Interviewer: One isoleucine in a strand of our target touches three of the starting nanobody's phenylalanines at once. The target is a PEGA domain-containing protein from Streptococcus suis.

The target sequence: MRVTIHYPKPIKQLSSPKLPLLVDGKIAGTVTQGKILSLPITQSSVTLSIRGDKKSSIQVKDGDRVQII

The starting nanobody: EVQLVESGGGLVQPGGSLRLSCAASGFTISDYFMSWVRQAPGKGLEWIGRIDSDGYTLYNPSLKSLVTISRDNSKNTLYLQMNSLRAEDTATYYCARNRFKFTRENVPLVSGMDYWGQGTTVTVSS

Here is the predicted structure of the unmutated complex.
């Protein structure tokens, strides 16, 4: 089971070049700006968040595609 | 109301050091990625680095040896320490708040920073 995460390069280029990702609060991978990450998940529905950012999370399922903006 | 106010800029000699401050109001800085960005005269914006809610930093590799980002949560203030300054470090320095969102829809991209200050100017000259 996998989720696809895209962290697009913003027009102004004013953002962190990479973001550490959590699945249910545990470190699961790092997405690089302008790249796509395919992230394995072990449950059919999980909470995806960014380590060090207390304001963002999303519940995702197998096969979901999400962007970080 | 969210506000970011930079201060501490000025004239410094080459090889000198300077600490910039960014006072934040209307939000808690330890809840966000906070970044420093600069713009040299006639140049584009350059990302310097950021600090996350847990205090971990990431720097532009070309500047990593010259800069340190820190914060004081009790003062809701972000800092940029700059050392061994060179003429090429002459710029306006901005602090900015990153506001990340997840989306499932293909929406038009906007800046990853939703608020930034007016900037403080650093001039490195003999």
């Amino acid at each position: 089971m996998r989720v696809t995460i895209h962290y697009p390069k913003p027009i102004k280029q004013l953002s962190s070049p990479k973001l550490p990702l959590l699945v249910d609060g545990k470190i699961a991978g790092t997405v690089t700006q302008g790249k796509i990450l395919s992230l394995p998940i072990t449950q059919s529905s999980v909470t995806l968040s960014i380590r060090g950012d207390k304001k963002s999370s999303i519940q995702v399922k197998d096969g979901d595609r999400v962007q970080i903006i | 109301e969210v506000q970011l106010v930079e201060s501490g800029g000025g004239l410094v000699q080459p090889g000198g050091s300077l600490r910039l401050s960014c006072a934040a109001s209307g939000f808690t800085i330890s809840d966000y990625f906070m970044s420093w960005v600069r713009q040299a005269p006639g140049k584009g914006l350059e990302w310097i680095g950021r600090i996350d809610s847990d205090g971990y930093t990431l720097y532009n590799p070309s500047l990593k040896s010259l800069v340190t980002i820190s914060r004081d949560n009790s003062k809701n203030t972000l800092y940029l320490q700059m050392n061994s300054l060179r003429a090429e470090d002459t710029a306006t320095y901005y602090c900015a708040r990153n506001r990340f969102k997840f989306t499932r829809e293909n929406v038009p991209l906007v800046s990853g920073m939703d608020y930034w200050g007016q900037g403080t100017t650093v001039t490195v000259s003999s």

How do we compare variants around that isoleucine, target I50?

Designer: Each is built on the best design so far, the parent, and judged against it. Structures and outcomes alike come from computation, not experiment. Replacements are always in the binder, and numbering is sequential along each chain, not by an antibody scheme.

Interviewer: In CDR3, T103 pairs backbones with target Q67 and lies against Q67 and I69, while E105 grazes target Q67. True or false: T103→F with E105→L strengthens binding.

Designer: False; predicted binding gets far weaker, with no reliable pose. A bulky ring may disrupt the backbone pairing, but either replacement could be responsible.

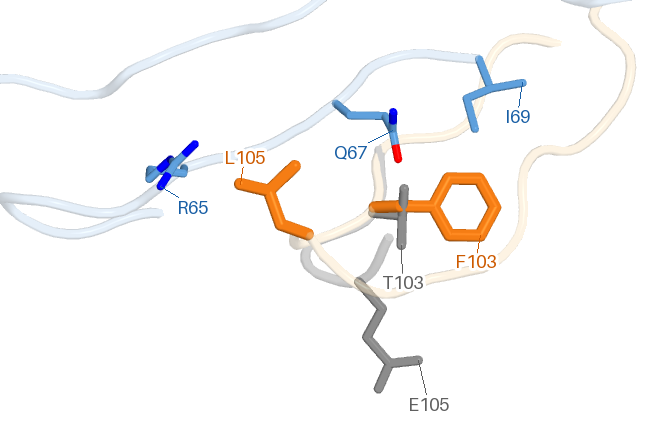
T103→F and E105→L near target R65, Q67 and I69, with old side chains gray, new ones orange and target residues blue. Dashes in these pictures mark polar contacts in a single prediction; the discussion ignores those that don't recur across predictions.

Interviewer: F33 in CDR1 touches target S16, L19, I50, G52 and D53, and K101 in CDR3 pairs backbones with target I69. How do F33→Y and K101→V change affinity?

Designer: They probably raise it, and this becomes the parent. Y33 keeps those contacts and adds a hydrogen bond to the backbone of target R51, while V101 preserves the pairing. The new hydroxyl is a plausible cause, though it isn't tested alone.

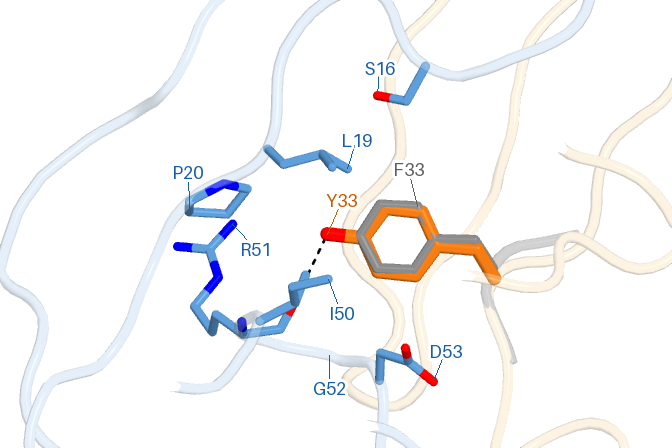
F33→Y among target S16, L19 and I50 through D53.

Interviewer: In CDR3, F102 nestles among target L48, S49, I50, S56, S57, I58 and I68. R104 touches target I58, hydrogen-bonds to Q59's backbone and forms a salt bridge with D64. Should I expect F102→R with R104→K to boost binding?

Designer: No, expect a steep decline. No convincing complex emerges, perhaps because burying a charge in that largely hydrophobic pocket is costly.

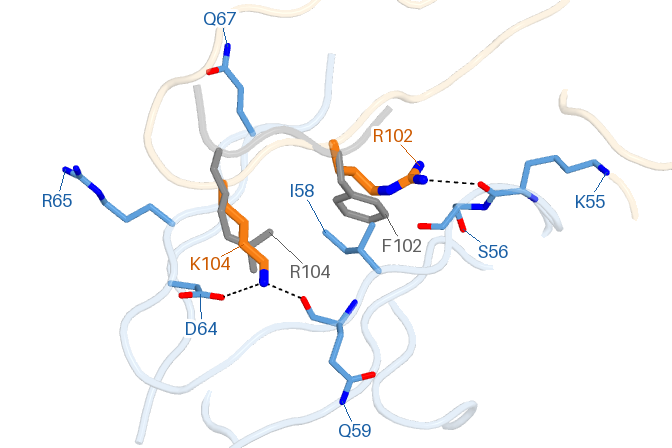
F102→R and R104→K near target S56, I58, Q59 and D64.

Interviewer: If we swap in F102→S at that pocket and T103→Q beside target Q67 and I69, does the binder hold on any differently?

Designer: Yes, it is predicted to lose much of its hold, and its placement becomes uncertain. Serine probably leaves the ring's space unfilled, although glutamine may contribute.

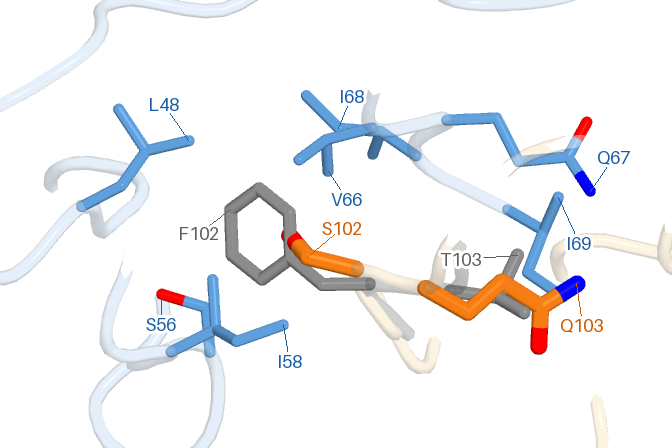
F102→S and T103→Q near target L48, I58, Q67 and I68.

Interviewer: R104 has its salt bridge to target D64, and V110 in CDR3 rests on target I69. True or false: R104→Q with V110→M strengthens binding.

Designer: False; modelled binding gets weaker. Q104 only brushes the target, M110 makes no lasting contact, and binder N106 loses a hydrogen bond to target Q67. Binder T103 gains one there and binder E105 forms a salt bridge with target R65, apparently without making up the difference.

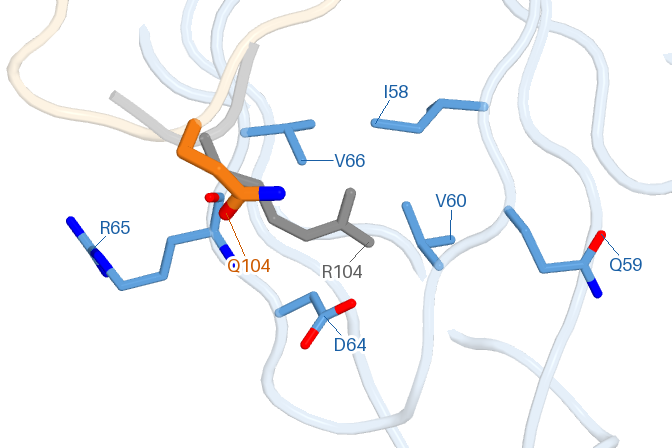
R104→Q beside target I58, Q59, D64 and R65.

Interviewer: In the parent's CDR2, D52 forms a salt bridge with target R51 and touches G52, while L58 leans on target P17 and K18. How do D52→E and L58→I change affinity?

Designer: They probably lower it sharply. There is no dependable pose to explain why, but even conservative replacements alter reach and branching, which may matter here.

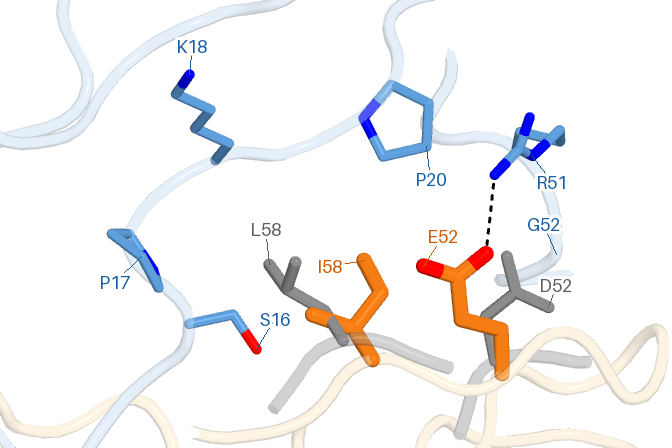
D52→E and L58→I near target P17, K18, R51 and G52.

Interviewer: Take that same D52 by target R51, and R99 in CDR3, which skims target I69. Should I expect a boost from D52→L with R99→H?

Designer: No, expect a large decline, with the binder's position unresolved. Leucine cannot form a salt bridge, but the variant that keeps the charge with glutamate also fares badly, so aspartate's size may count too.

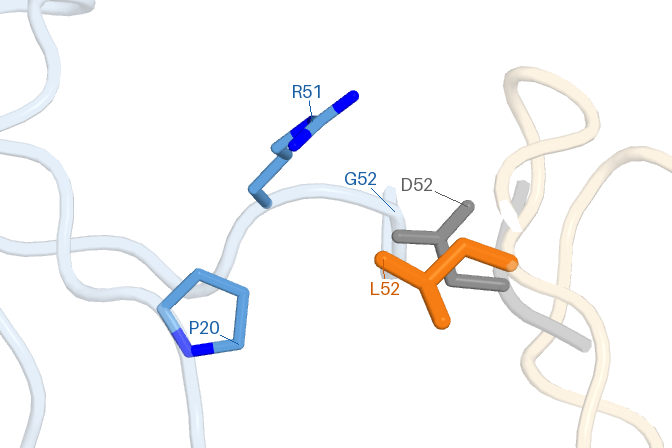
D52→L near target P20, R51 and G52.

Interviewer: Also in CDR2, R50 hydrogen-bonds to target S16, and D54 hardly reaches target R51 and G52. With R50→Y and D54→E, does the binder hold on differently?

Designer: Yes, its computed hold is much weaker. Y50 sits against target S16 without the hydrogen bond, and E54 meets target R51. Binder Y33, S53 and L58 each lose a contact, suggesting a disturbed fit, even though F102 gains one with target L21.

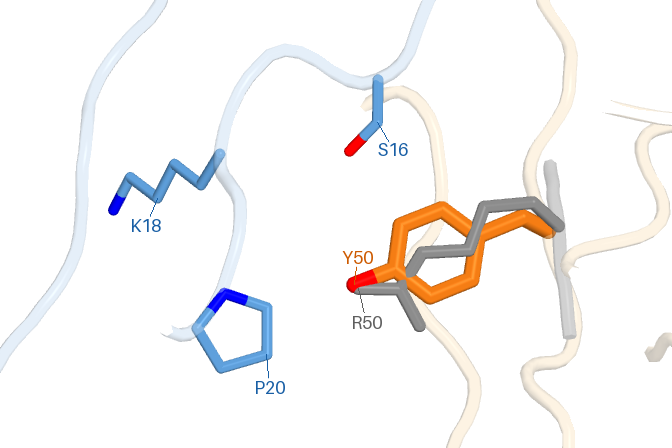
R50→Y beside target S16, K18 and P20.

Interviewer: L109 in CDR3 lies along the target loop from P8 to I11, and D52 still faces target R51. True or false: D52→W with L109→D strengthens binding.

Designer: False; predicted binding falls greatly, and no pose is trustworthy. Tryptophan may crowd its neighbours, and aspartate may be poorly suited to the loop's nonpolar prolines.

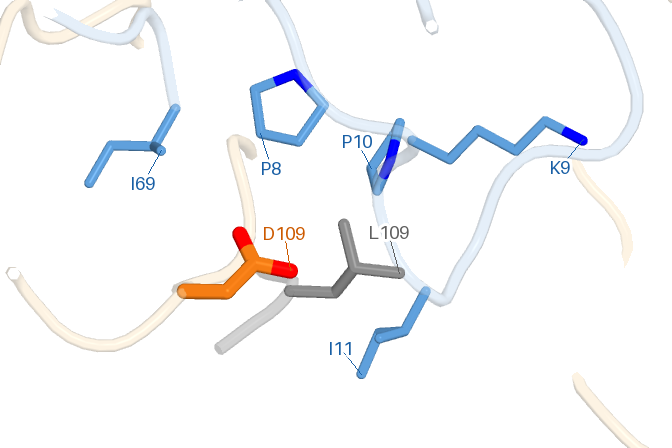
L109→D near target P8, K9, P10 and I11.

Interviewer: How does affinity change with L109→A at that same loop, plus V101→K, which restores lysine where the backbone pairs with target I69?

Designer: It probably rises, and both replacements carry forward. A109 touches just target P8 and P10, and K101 keeps the pairing. The contacts don't explain the gain, though a large side chain seems unnecessary at 109.

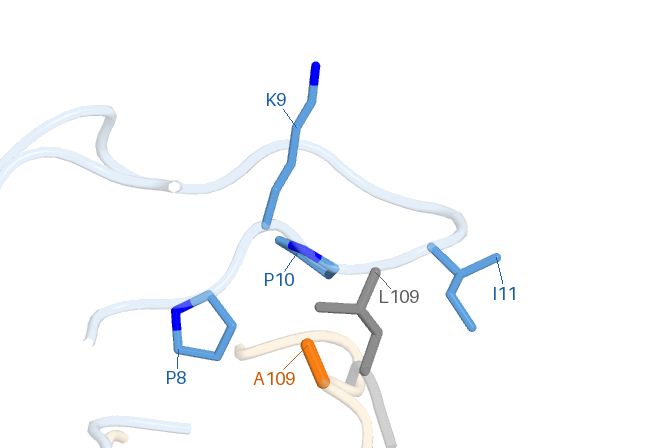
L109→A against the target loop from P8 to I11.

Interviewer: Y56 in CDR2 grazes target R51, and R104 engages target I58, Q59 and D64. Should I expect Y56→F with R104→L to boost binding?

Designer: No, expect a decline. F56 still grazes target R51. L104 fits against target I58, D64 and V66, but lacks arginine's salt bridge and hydrogen bond. Glutamine loses those too, which suggests they matter.

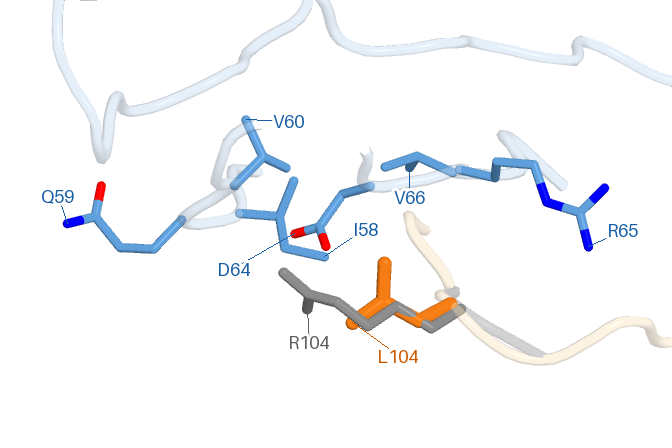
R104→L beside target I58, Q59, D64 and V66.

Interviewer: If we put F102→N into the pocket by target I50 and I68, and R104→K opposite target D64, does the hold change?

Designer: Yes, it is expected to weaken severely, with no credible pose. Asparagine is probably too small and polar for the pocket. Every variant lacking F102 fares badly, though each carries a second replacement.

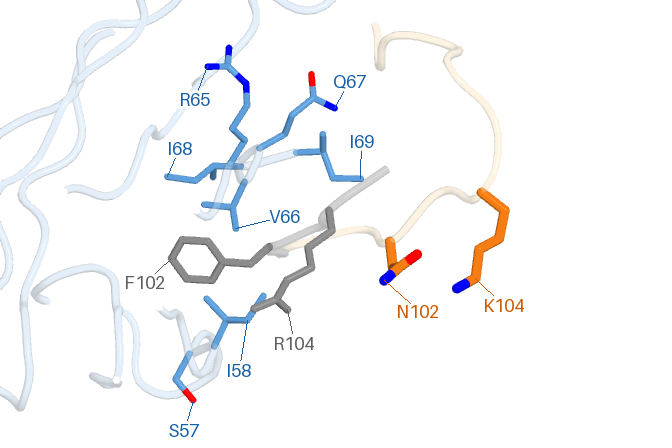
F102→N and R104→K laid onto the parent's pose, near target S57, I58 and R65 through I69.

Interviewer: S53 in CDR2 makes two hydrogen bonds to the backbone of target G52 and touches K54, while Y56 skims target R51. True or false: S53→D with Y56→W strengthens binding.

Designer: False; computed binding gets far weaker. D53 in the binder touches target G52 without either bond, and W56 remains peripheral. Binder D31 and Y32 also lose contacts with target K54 and K55. This loop probably needs a small, neutral partner.

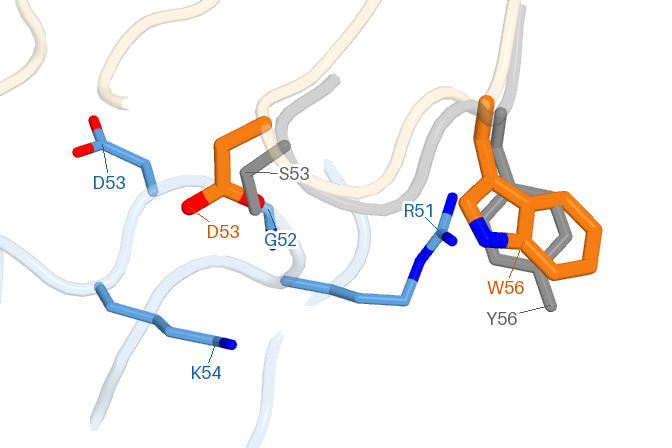
S53→D and Y56→W along target R51 through K54.

Interviewer: Y33 hydrogen-bonds to the backbone of target R51, and R50 to target S16. What do Y33→F and R50→I do to affinity?

Designer: They are predicted to lower it a great deal. Both bonds vanish, F33 no longer reaches target S16, and the new isoleucine rests on target P17. Losing the polar groups is a likely cause, but their shares can't be separated.

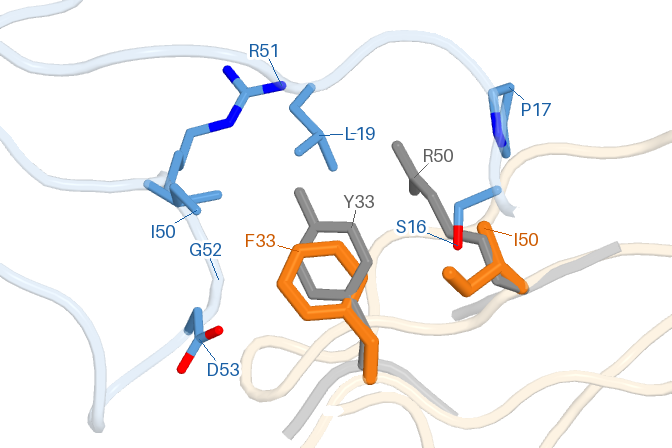
Y33→F and R50→I near target S16, P17, L19 and R51.

Interviewer: I29 in CDR1 has no lasting target contact, and L58 leans on target P17 and K18. Should I expect I29→F with L58→D to boost binding?

Designer: Yes, a boost is predicted, making this the parent. F29 stays off the target. D58 hydrogen-bonds to the backbone of target K18, and binder R50 trades target S16 for bonds to Y7 and K18's backbone. Framework W47 loses contact with target L14 and S16. The aspartate may help orient R50, though an indirect effect of F29 is possible.

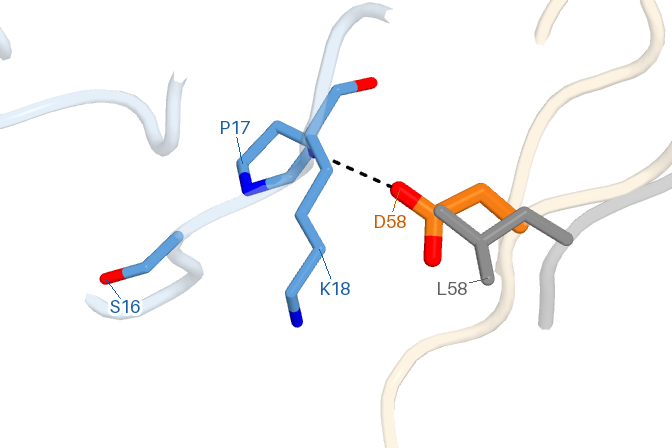
L58→D beside target S16, P17 and K18.

Interviewer: F100 in CDR3 covers target L19, I50 and I68, with its backbone bonded to target S56. T103 pairs with target Q67 and touches I69. With F100→H and T103→V, does the binder hold on differently?

Designer: Yes, its modelled hold is far weaker. V103 keeps the pairing. H100 keeps target L19 and hydrogen-bonds to target D53, but leaves I50 and I68, while binder R50 and R99 each lose a hydrogen bond. The new polar contacts probably cannot repay the lost hydrophobic packing.

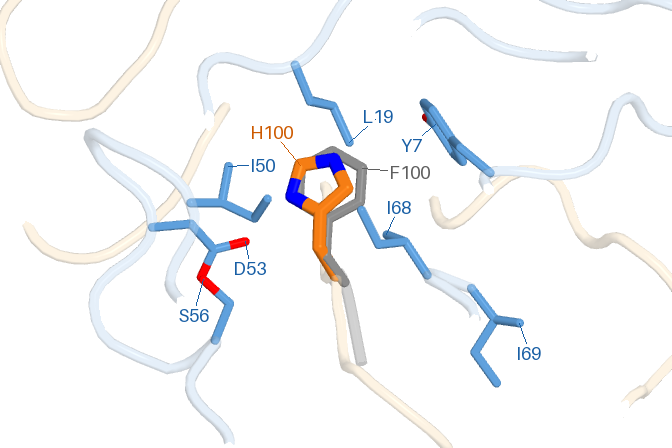
F100→H among target L19, I50, D53, S56 and I68.

Interviewer: Which design ranks highest overall?

Designer: The one carrying I29→F, F33→Y, L58→D and L109→A, with K101 as at the start. It is predicted to bind far better than the starting nanobody, and its interface is modelled with confidence.

Its sequence: EVQLVESGGGLVQPGGSLRLSCAASGFTFSDYYMSWVRQAPGKGLEWIGRIDSDGYTDYNPSLKSLVTISRDNSKNTLYLQMNSLRAEDTATYYCARNRFKFTRENVPAVSGMDYWGQGTTVTVSS

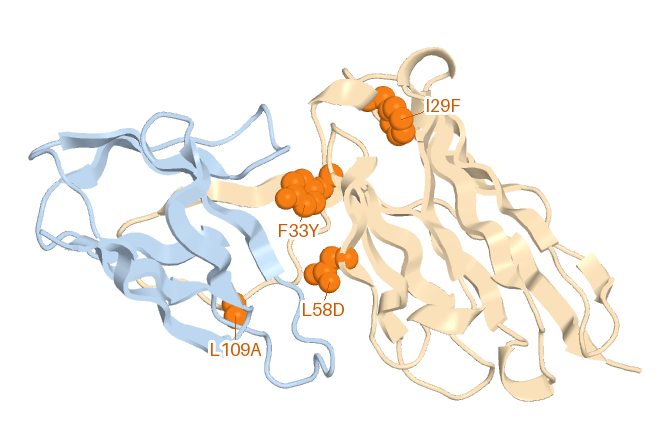
The whole final complex, with the target pale blue, the binder pale orange and side chains that differ from the start as orange spheres.

Interviewer: So what does this target want from a binder?

Designer: The predictions favor phenylalanines at binder positions 100 and 102, covering the hydrophobic surface around target I50 and I68. Beside them, the backbone at 101 and 103 pairs with target I69 and Q67, and arginine at 104 reaches target D64. Alanine suffices at 109.

In CDR1 and CDR2, they favor polar groups that meet the target's backbone: Y33 to target R51, S53 to target G52, and R50 and D58 to target K18, with a compact aspartate kept at 52.

Because the replacements come in pairs, these preferences are inferences. They argue against polar or charged side chains at 100 and 102, extra bulk at 52, 53 and 103, and giving up the arginines at 50 and 104.